Designing a minibinder for a Collinsella C40 peptidase

A lone tryptophan lies among tyrosines and histidines in this site on the target, a C40 family peptidase from Collinsella. All structures and outcomes here come from computed models of the interface, not from measurements.

Target sequence: QPQTPSQPEAPSKPSKPSTPDYGSDSGNAPSSVVDIALAQVGKEYVYGTAGPNTFDCSGLVSYSYAQVGYSITHWSQGQFNLVQSKGHLVRSTSSLKPGDLVFWGYSATSIYHVGIYIGGGRYVHASMPGVGVVTATLNTGSSTYMGGGSPV

Starting binder, 77 residues: MNKKEKRVVETTKKALKEKKNKKVLKKIKKTKNKKKKGKIETELSLQIMKEYGITSLPENHNFPIVMSTVQEVAAAQ

Predicted complex (target, then binder):
């Protein structure tokens, strides 16, 4: 069984693990991140949290990726910046793969929401208090949709 | 940002000028504990959405817009 070291940070909750388990061929299939995120469906939205019991939008991302060995900042703008810096940002749904992040914002510097693409034009996200973690249909025609891509 | 989303921002800013909400904004600014601050911001955001009829569906994402606006205005206090 791989060991994934995790360490919370005080003001935001980034995950510590930065790499997959070196001792195994993890495959790092996007579906393993997707399976982890989907297992959180029904859990509550609480601002500033990143699991295991409650999440905000970027916290679901950081939690899910931490479980497969990637340390991703608990900050939706930071997650967008990461996808963009890797050259992975795309606008077309046909270019998205399960596990890719999907973003909404006022601009590329004003990202306010993130979810995890799960295939079939659908994504999972921690939506809002009272709704929690749910799946939804991705509408890339929205003017606040800022694209998506892999953070790794 | 489109006209609909700009209206959500402006509606939120209008709500935040009310005396009852200015008191909450000052409380937010004074609160040092990040989790407690976020809870107050969240409760205010939900109250504004209910009072002003701002709907939020999974695809609509209006809650994050309202929350972001509350945080911005509180920081400017």
């Amino acid at each position: 069984q791989p060991q994934t070291p995790s360490q919370p940070e005080a003001p935001s909750k980034p995950s510590k693990p930065s790499t997959p388990d070196y001792g195994s061929d993890s495959g790092n299939a996007p579906s393993s991140v997707v399976d982890i995120a989907l297992a959180q469906v029904g859990k509550e939205y609480v601002y500033g949290t990143a699991g295991p019991n409650t999440f905000d939008c970027s916290g679901l991302v950081s939690y899910s990726y931490a479980q497969v060995g990637y340390s991703i900042t608990h900050w939706s703008q930071g997650q967008f910046n990461l996808v963009q810096s890797k050259g992975h940002l795309v606008r077309s749904t046909s270019s998205l793969k399960p596990g890719d992040l999907v973003f909404w914002g006022y601009s590329a510097t004003s990202i306010y929401h993130v979810g995890i693409y799960i295939g079939g034009g659908r994504y999972v996200h921690a939506s809002m208090p009272g709704v929690g973690v749910v799946t939804a249909t991705l509408n890339t025609g929205s003017s606040t949709y800022m694209g998506g891509g892999s953070p790794v | 940002m489109n006209k609909k989303e700009k209206r959500v921002v402006e509606t939120t800013k209008k709500a935040l000028k009310e005396k009852k909400n200015k008191k909450v904004l000052k409380k937010i600014k004074k609160t040092k504990n990040k989790k407690k601050k976020g809870k107050i911001e969240t409760e205010l955001s939900l109250q504004i959405m209910k009072e002003y009829g701002i709907t939020s569906l999974p695809e609509n994402h209006n809650f994050p817009i309202v929350m972001s606006t509350v945080q911005e205005v509180a920081a400017a206090q």

Residues belong to the binder unless marked as the target's. Loop residue H61 rests against target W104 and H113 and hydrogen-bonds to target Y123. In helix 4, F63 nestles among target Y45, M128 and P129, while the binder's N-terminal end reaches target Y106, S143 and T144. Each round edits the best design so far, and only improvements carry forward.

How does K35Y/P58T/P64S/I65L fare against the starting design? It underperforms badly in silico, yielding no reliable pose. Beforehand, loop residue P58 meets target V134, and helix 4 sets P64 against target Y112 and H113 and I65 against target Y106 and Y112. K35 in helix 3 has no lasting contact. Losing two rigid prolines may loosen the binding surface, though no edit can be singled out.

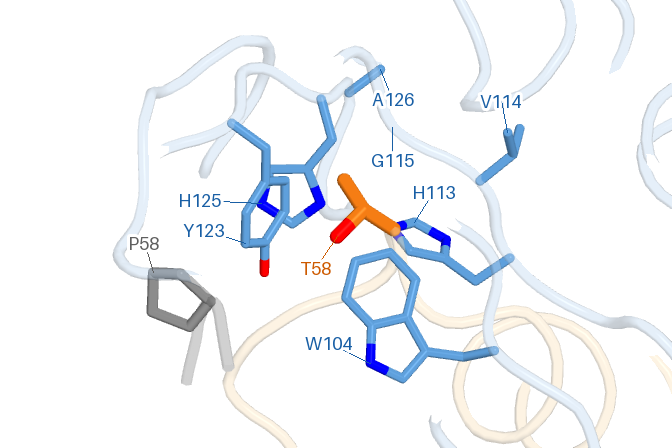
P58T overlaid on the earlier pose, with the old side chain gray, the new one orange, and target residues including W104, Y123 and H125 blue. Only one of the repeated predictions is pictured each time, with dashes for its possible hydrogen bonds; the text goes by what most predictions agree on, which may be fewer bonds.

What does E5R/T42S/E59R/M67Q do? The calculation strongly disfavors it and cannot place the binder with confidence. Originally, E5 in helix 1 hydrogen-bonds to target T144, while T42, E59 and M67 lie against target P129, A136 and Y47, respectively. Two charge reversals, or a polar amide replacing methionine beside an aromatic ring, could be responsible.

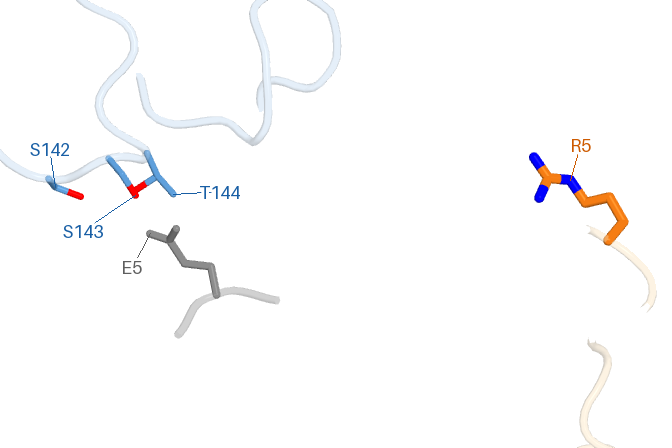
E5R overlaid on the earlier pose, near target S142, S143 and T144.

Is K29Y/T69I expected to help or hurt? It is expected to help, and both edits are kept. Position 29 in helix 2 has no steady partner either way, and position 69 in helix 4 still only grazes target Y106. Neighboring S68, however, gains a hydrogen bond to that tyrosine, so the benefit may be indirect.

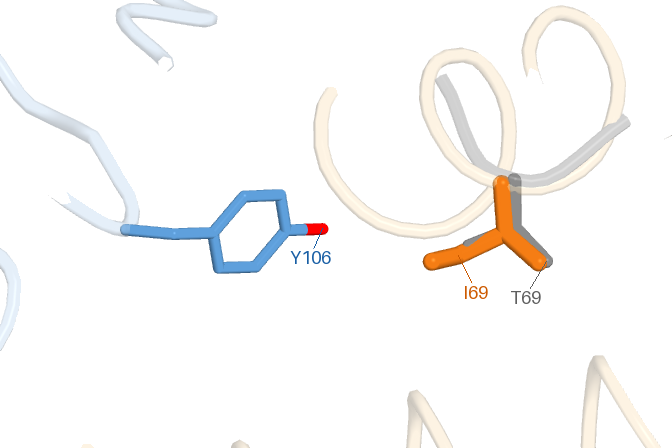
T69I beside target Y106.

What follows from F63Q/I69E? Predicted affinity decreases sharply, and no dependable pose emerges. Glutamine removes the ring that sits among target Y45, M128 and P129, while glutamate puts a charge where I69 brushes target Y106. Lost hydrophobic packing at 63 is a plausible cause, but this round does not separate the edits.

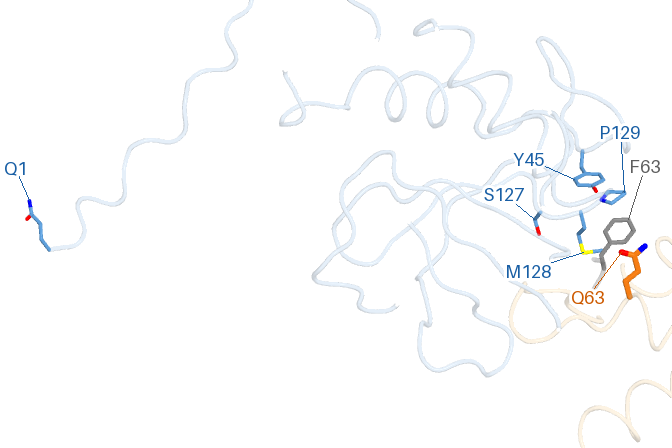
F63Q with target Y45, M128 and P129.

How does the calculation treat N33D/L57S? It favors the pair, which joins the best design so far. Both are loop positions: 33 remains without a stable contact, and 57 goes from none to a light touch on target S127. N2 loses a backbone hydrogen bond to target S143. These contacts do not explain the gain.

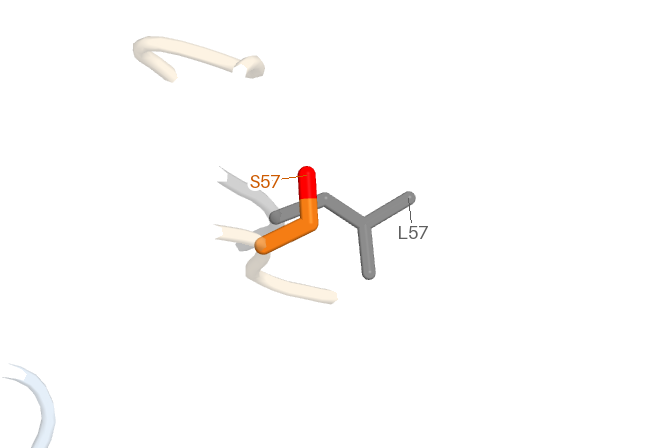
L57S, with no target residue near enough to show.

Which way does V24I/K32L move predicted affinity? It falls steeply. Neither position 24 in helix 2 nor loop position 32 holds onto the target before or after, yet the binder adopts a different pose. An effect on the binder's own shape is possible.

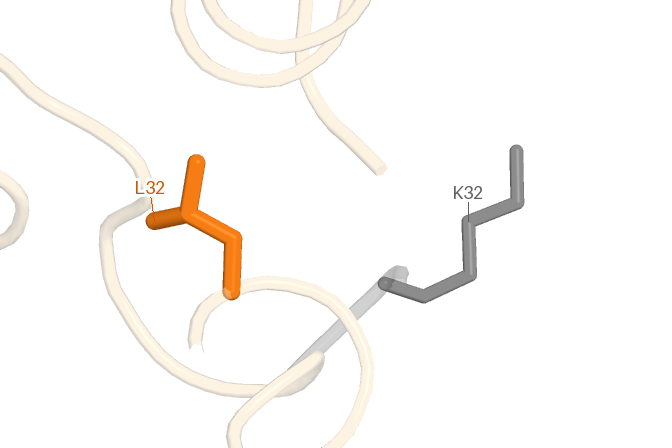
K32L, with the old binder overlaid on the new pose and no target residue within drawing range.

What is the predicted effect of V9L/H61Y? It is strongly negative. Position 61 gives up target W104, H113 and Y123, instead leaning on target Y112 and hydrogen-bonding to the backbone of target S127. Position 9 in helix 1 loses its faint touch on target Y106. As the pose shifts, T42 gains contact with target P129, but M1, S56 and P58 lose theirs with target T144, M128 and H125. Tyrosine may be too large for histidine's niche.

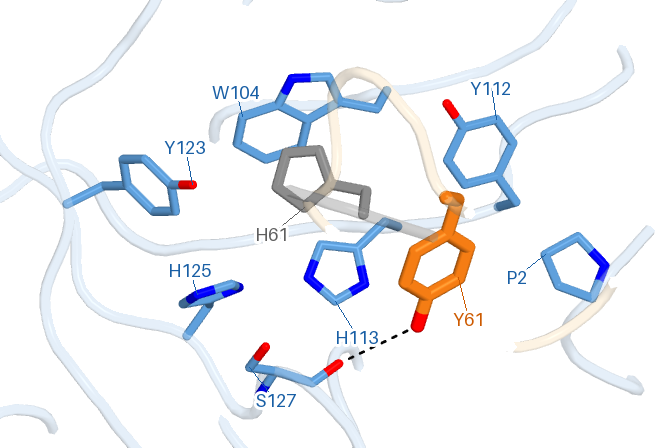
H61Y among target W104, Y112, H113, Y123 and S127.

How does V24I/K32L/K34P/I40L compare? It outperforms the best design so far in silico, and all four edits carry forward. None of these positions engages the target steadily, but N2 regains its backbone hydrogen bond to target S143 and E5 gains packing against target T144. Since V24I/K32L alone fares poorly, K34P, I40L or both make the difference, perhaps by settling helix 3, where they sit.

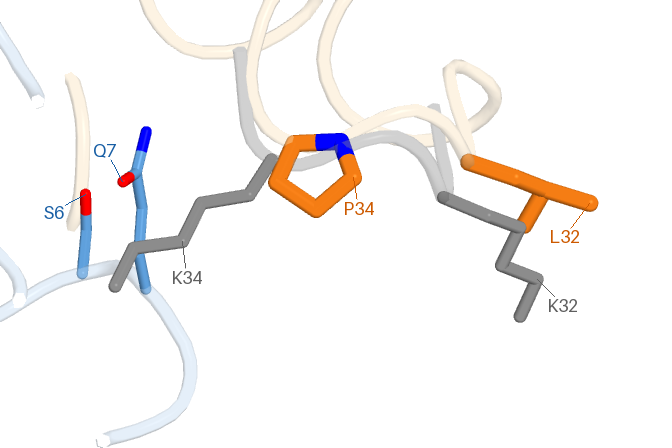
K32L and K34P with target S6 and Q7.

Does the calculation favor L32K/P34K/L40I/F63Y? No, this set is disfavored. Y63 keeps phenylalanine's partners, target Y45, M128 and P129, and the three reverted positions still lack stable contacts, while E5 stops packing against target T144. The cost could come from the added hydroxyl, the reversions or both.

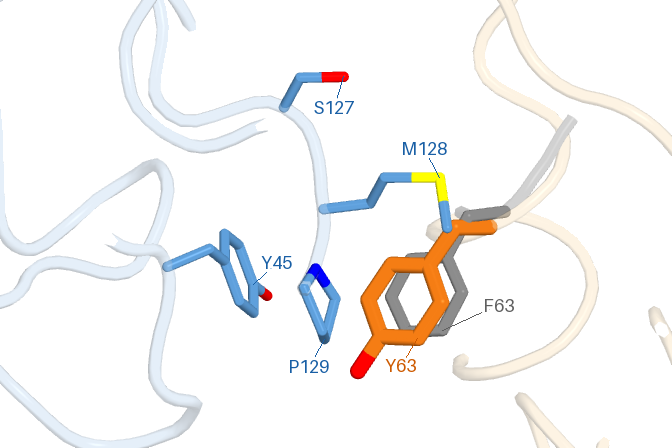
F63Y beside target Y45, M128 and P129.

What happens with L46V/I65V? Predicted affinity decreases. Position 46 in helix 3 still meets target P129, and position 65 still meets target Y112, but M1 loses contact with target T144. Each valine is one carbon smaller than the residue it replaces and may fill its hydrophobic patch less well.

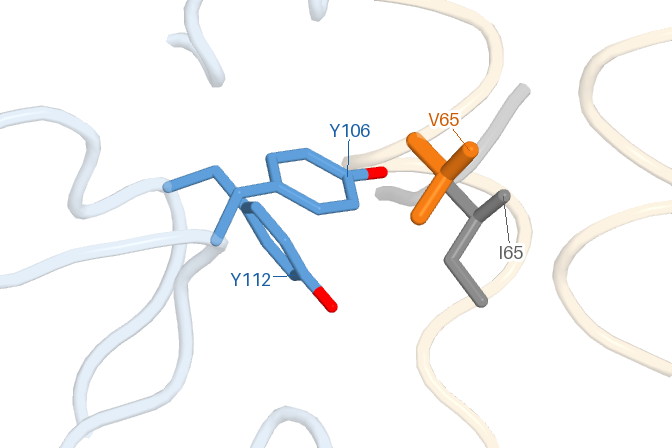
I65V near target Y106 and Y112.

Should G53K/P64N help or hurt? It is expected to hurt. N64 retains proline's packing against target Y112 and H113 and even adds a hydrogen bond to the latter, while loop position 53 stays unengaged. Proline's rigidity early in helix 4 may be worth more than that bond, or the loop may need glycine's flexibility.

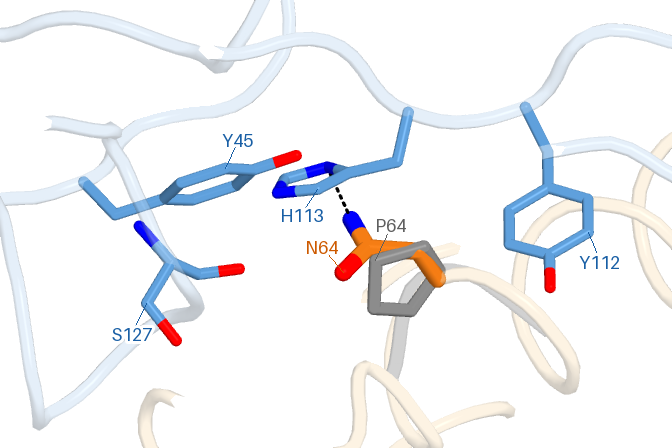
P64N with target Y45, Y112, H113 and S127.

How does V9A/F63E perform? It underperforms by a wide margin in silico, leaving the pose uncertain. V9 only skims target Y106, whereas F63 fits against target Y45, M128 and P129. A carboxylate in that largely nonpolar patch is the likelier problem, although alanine could also disturb helix 1.

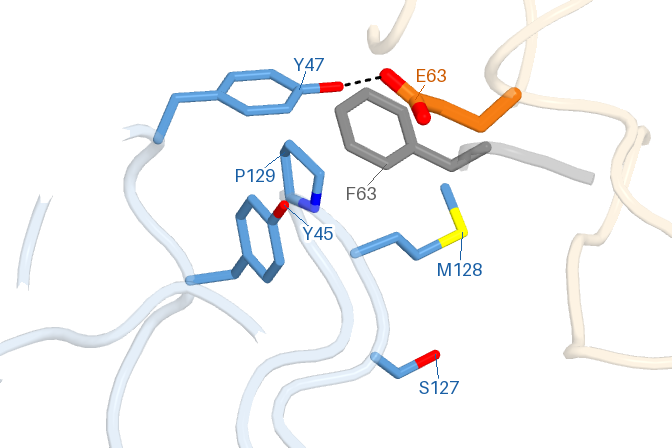
F63E among target Y45, Y47, M128 and P129.

What comes of P34A/E59D? The predicted effect is negative. E59 lies against target A136 and hydrogen-bonds to the backbone of target T137, but aspartate, one methylene shorter, only brushes them. Reach therefore seems to matter even with the charge preserved. Position 34 has no steady contact, though losing its proline may contribute.

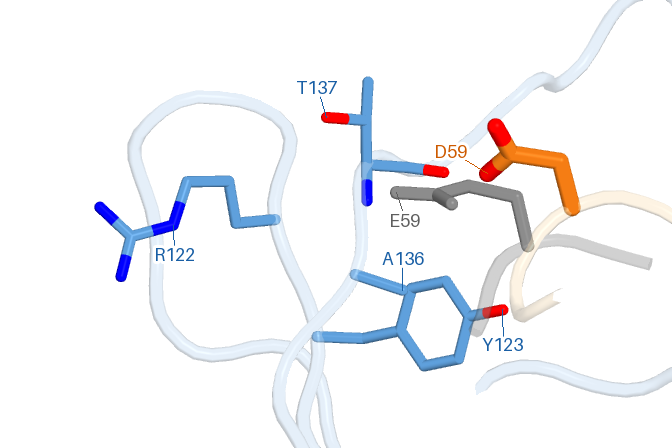
E59D near target R122, Y123, A136 and T137.

Where does S57Q/I65F leave predicted affinity? It is about unchanged, so the edits are not kept. Q57 loses serine's light touch on target S127, while F65 keeps target Y112 and adds target Y106. The pose shifts: the backbone of E59 gains hydrogen bonds to target W104 and S142, N2 bonds to target S143 through its side chain instead of its backbone, and M1 releases target S143 and T144. Gains and losses appear to cancel.

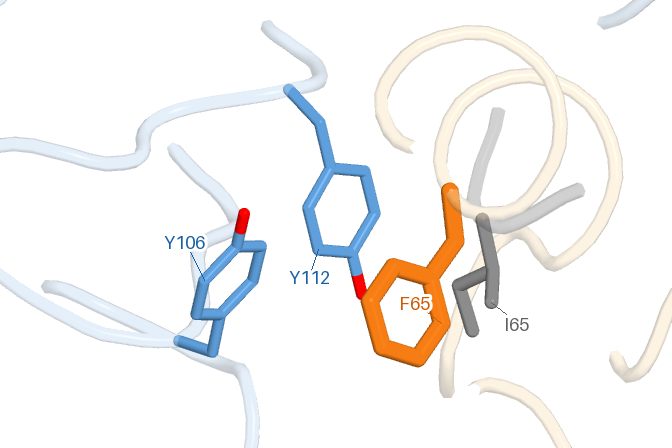
I65F beside target Y106 and Y112.

What does the calculation make of P34K/F63Y? It heavily disfavors the pair. Y63 holds target Y45, M128 and P129 as phenylalanine does, and position 34 remains unengaged. P58 gains contact with target V134, but E5 again loses its packing on target T144. Both rounds containing F63Y also contain P34K, so the hydroxyl cannot be blamed alone.

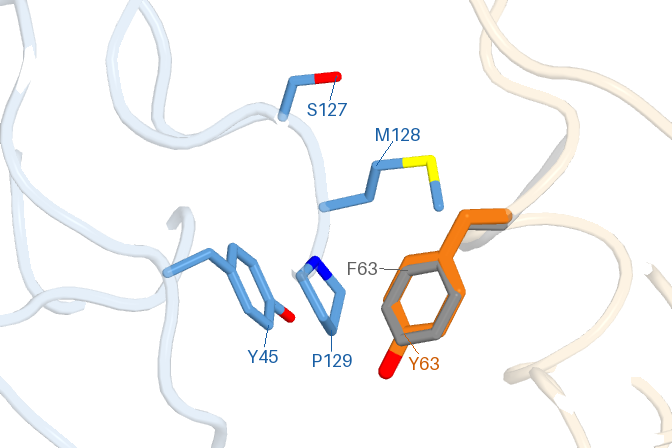
F63Y with target Y45, S127, M128 and P129.

What is expected of E59S/S68Q/I69V/Q71Y? It is expected to hurt considerably. S59 loses the hydrogen bond to target T137 and only grazes target Y123 and A136. In helix 4, Q68 trades a hydrogen bond to target Y106 for packing, V69 still skims that ring, and Y71 forfeits the hydrogen bond to target Y47. Losing these polar links together probably explains the drop.

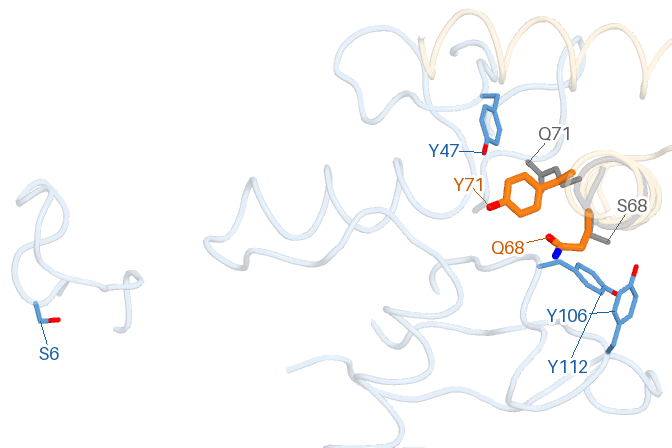
S68Q and Q71Y with target Y47, Y106 and Y112.

The overall best design carries V24I/K29Y/K32L/N33D/K34P/I40L/L57S/T69I and far outperforms the start in silico, with a confidently predicted interface.

Its sequence: MNKKEKRVVETTKKALKEKKNKKILKKIYKTLDPKKKGKLETELSLQIMKEYGITSSPENHNFPIVMSIVQEVAAAQ

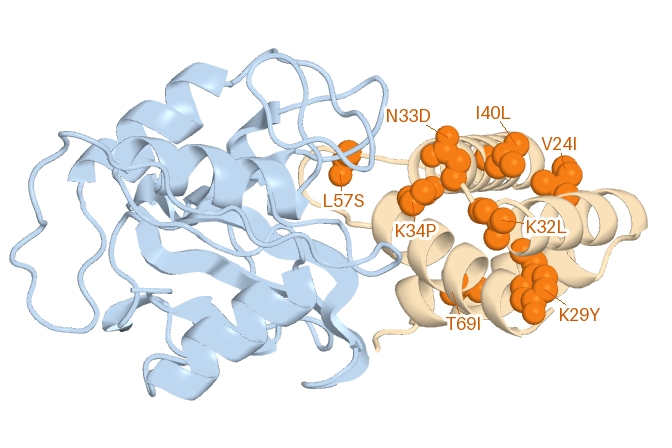
The final complex, with the target pale blue, the binder pale orange and side chains that differ from the start as orange spheres.

For this target, the predictions favor a compact aromatic and hydrophobic center: histidine at 61 against target W104, H113 and Y123, phenylalanine at 63 among target Y45, M128 and P129, and proline at 64 against target Y112 and H113. Around it, sizable nonpolar side chains at 46, 65 and 67 cover target P129, Y112 and Y47, with phenylalanine apparently tolerated at 65. The favored polar groups are those that reach their hydrogen-bond partners: E5 to target T144, E59 to the backbone of target T137, S68 to target Y106 and Q71 to target Y47.

The predictions disfavor designs with glutamine, glutamate or tyrosine at 63, tyrosine at 61, shorter side chains at 59, valines at 46 and 65, or replacements for the prolines at 34, 58 and 64. Because edits come in groups, each preference is an inference. All the computed gains come from positions with little or no target contact, so the predictions favor preserving the contact residues while refining the loops and helices that support them.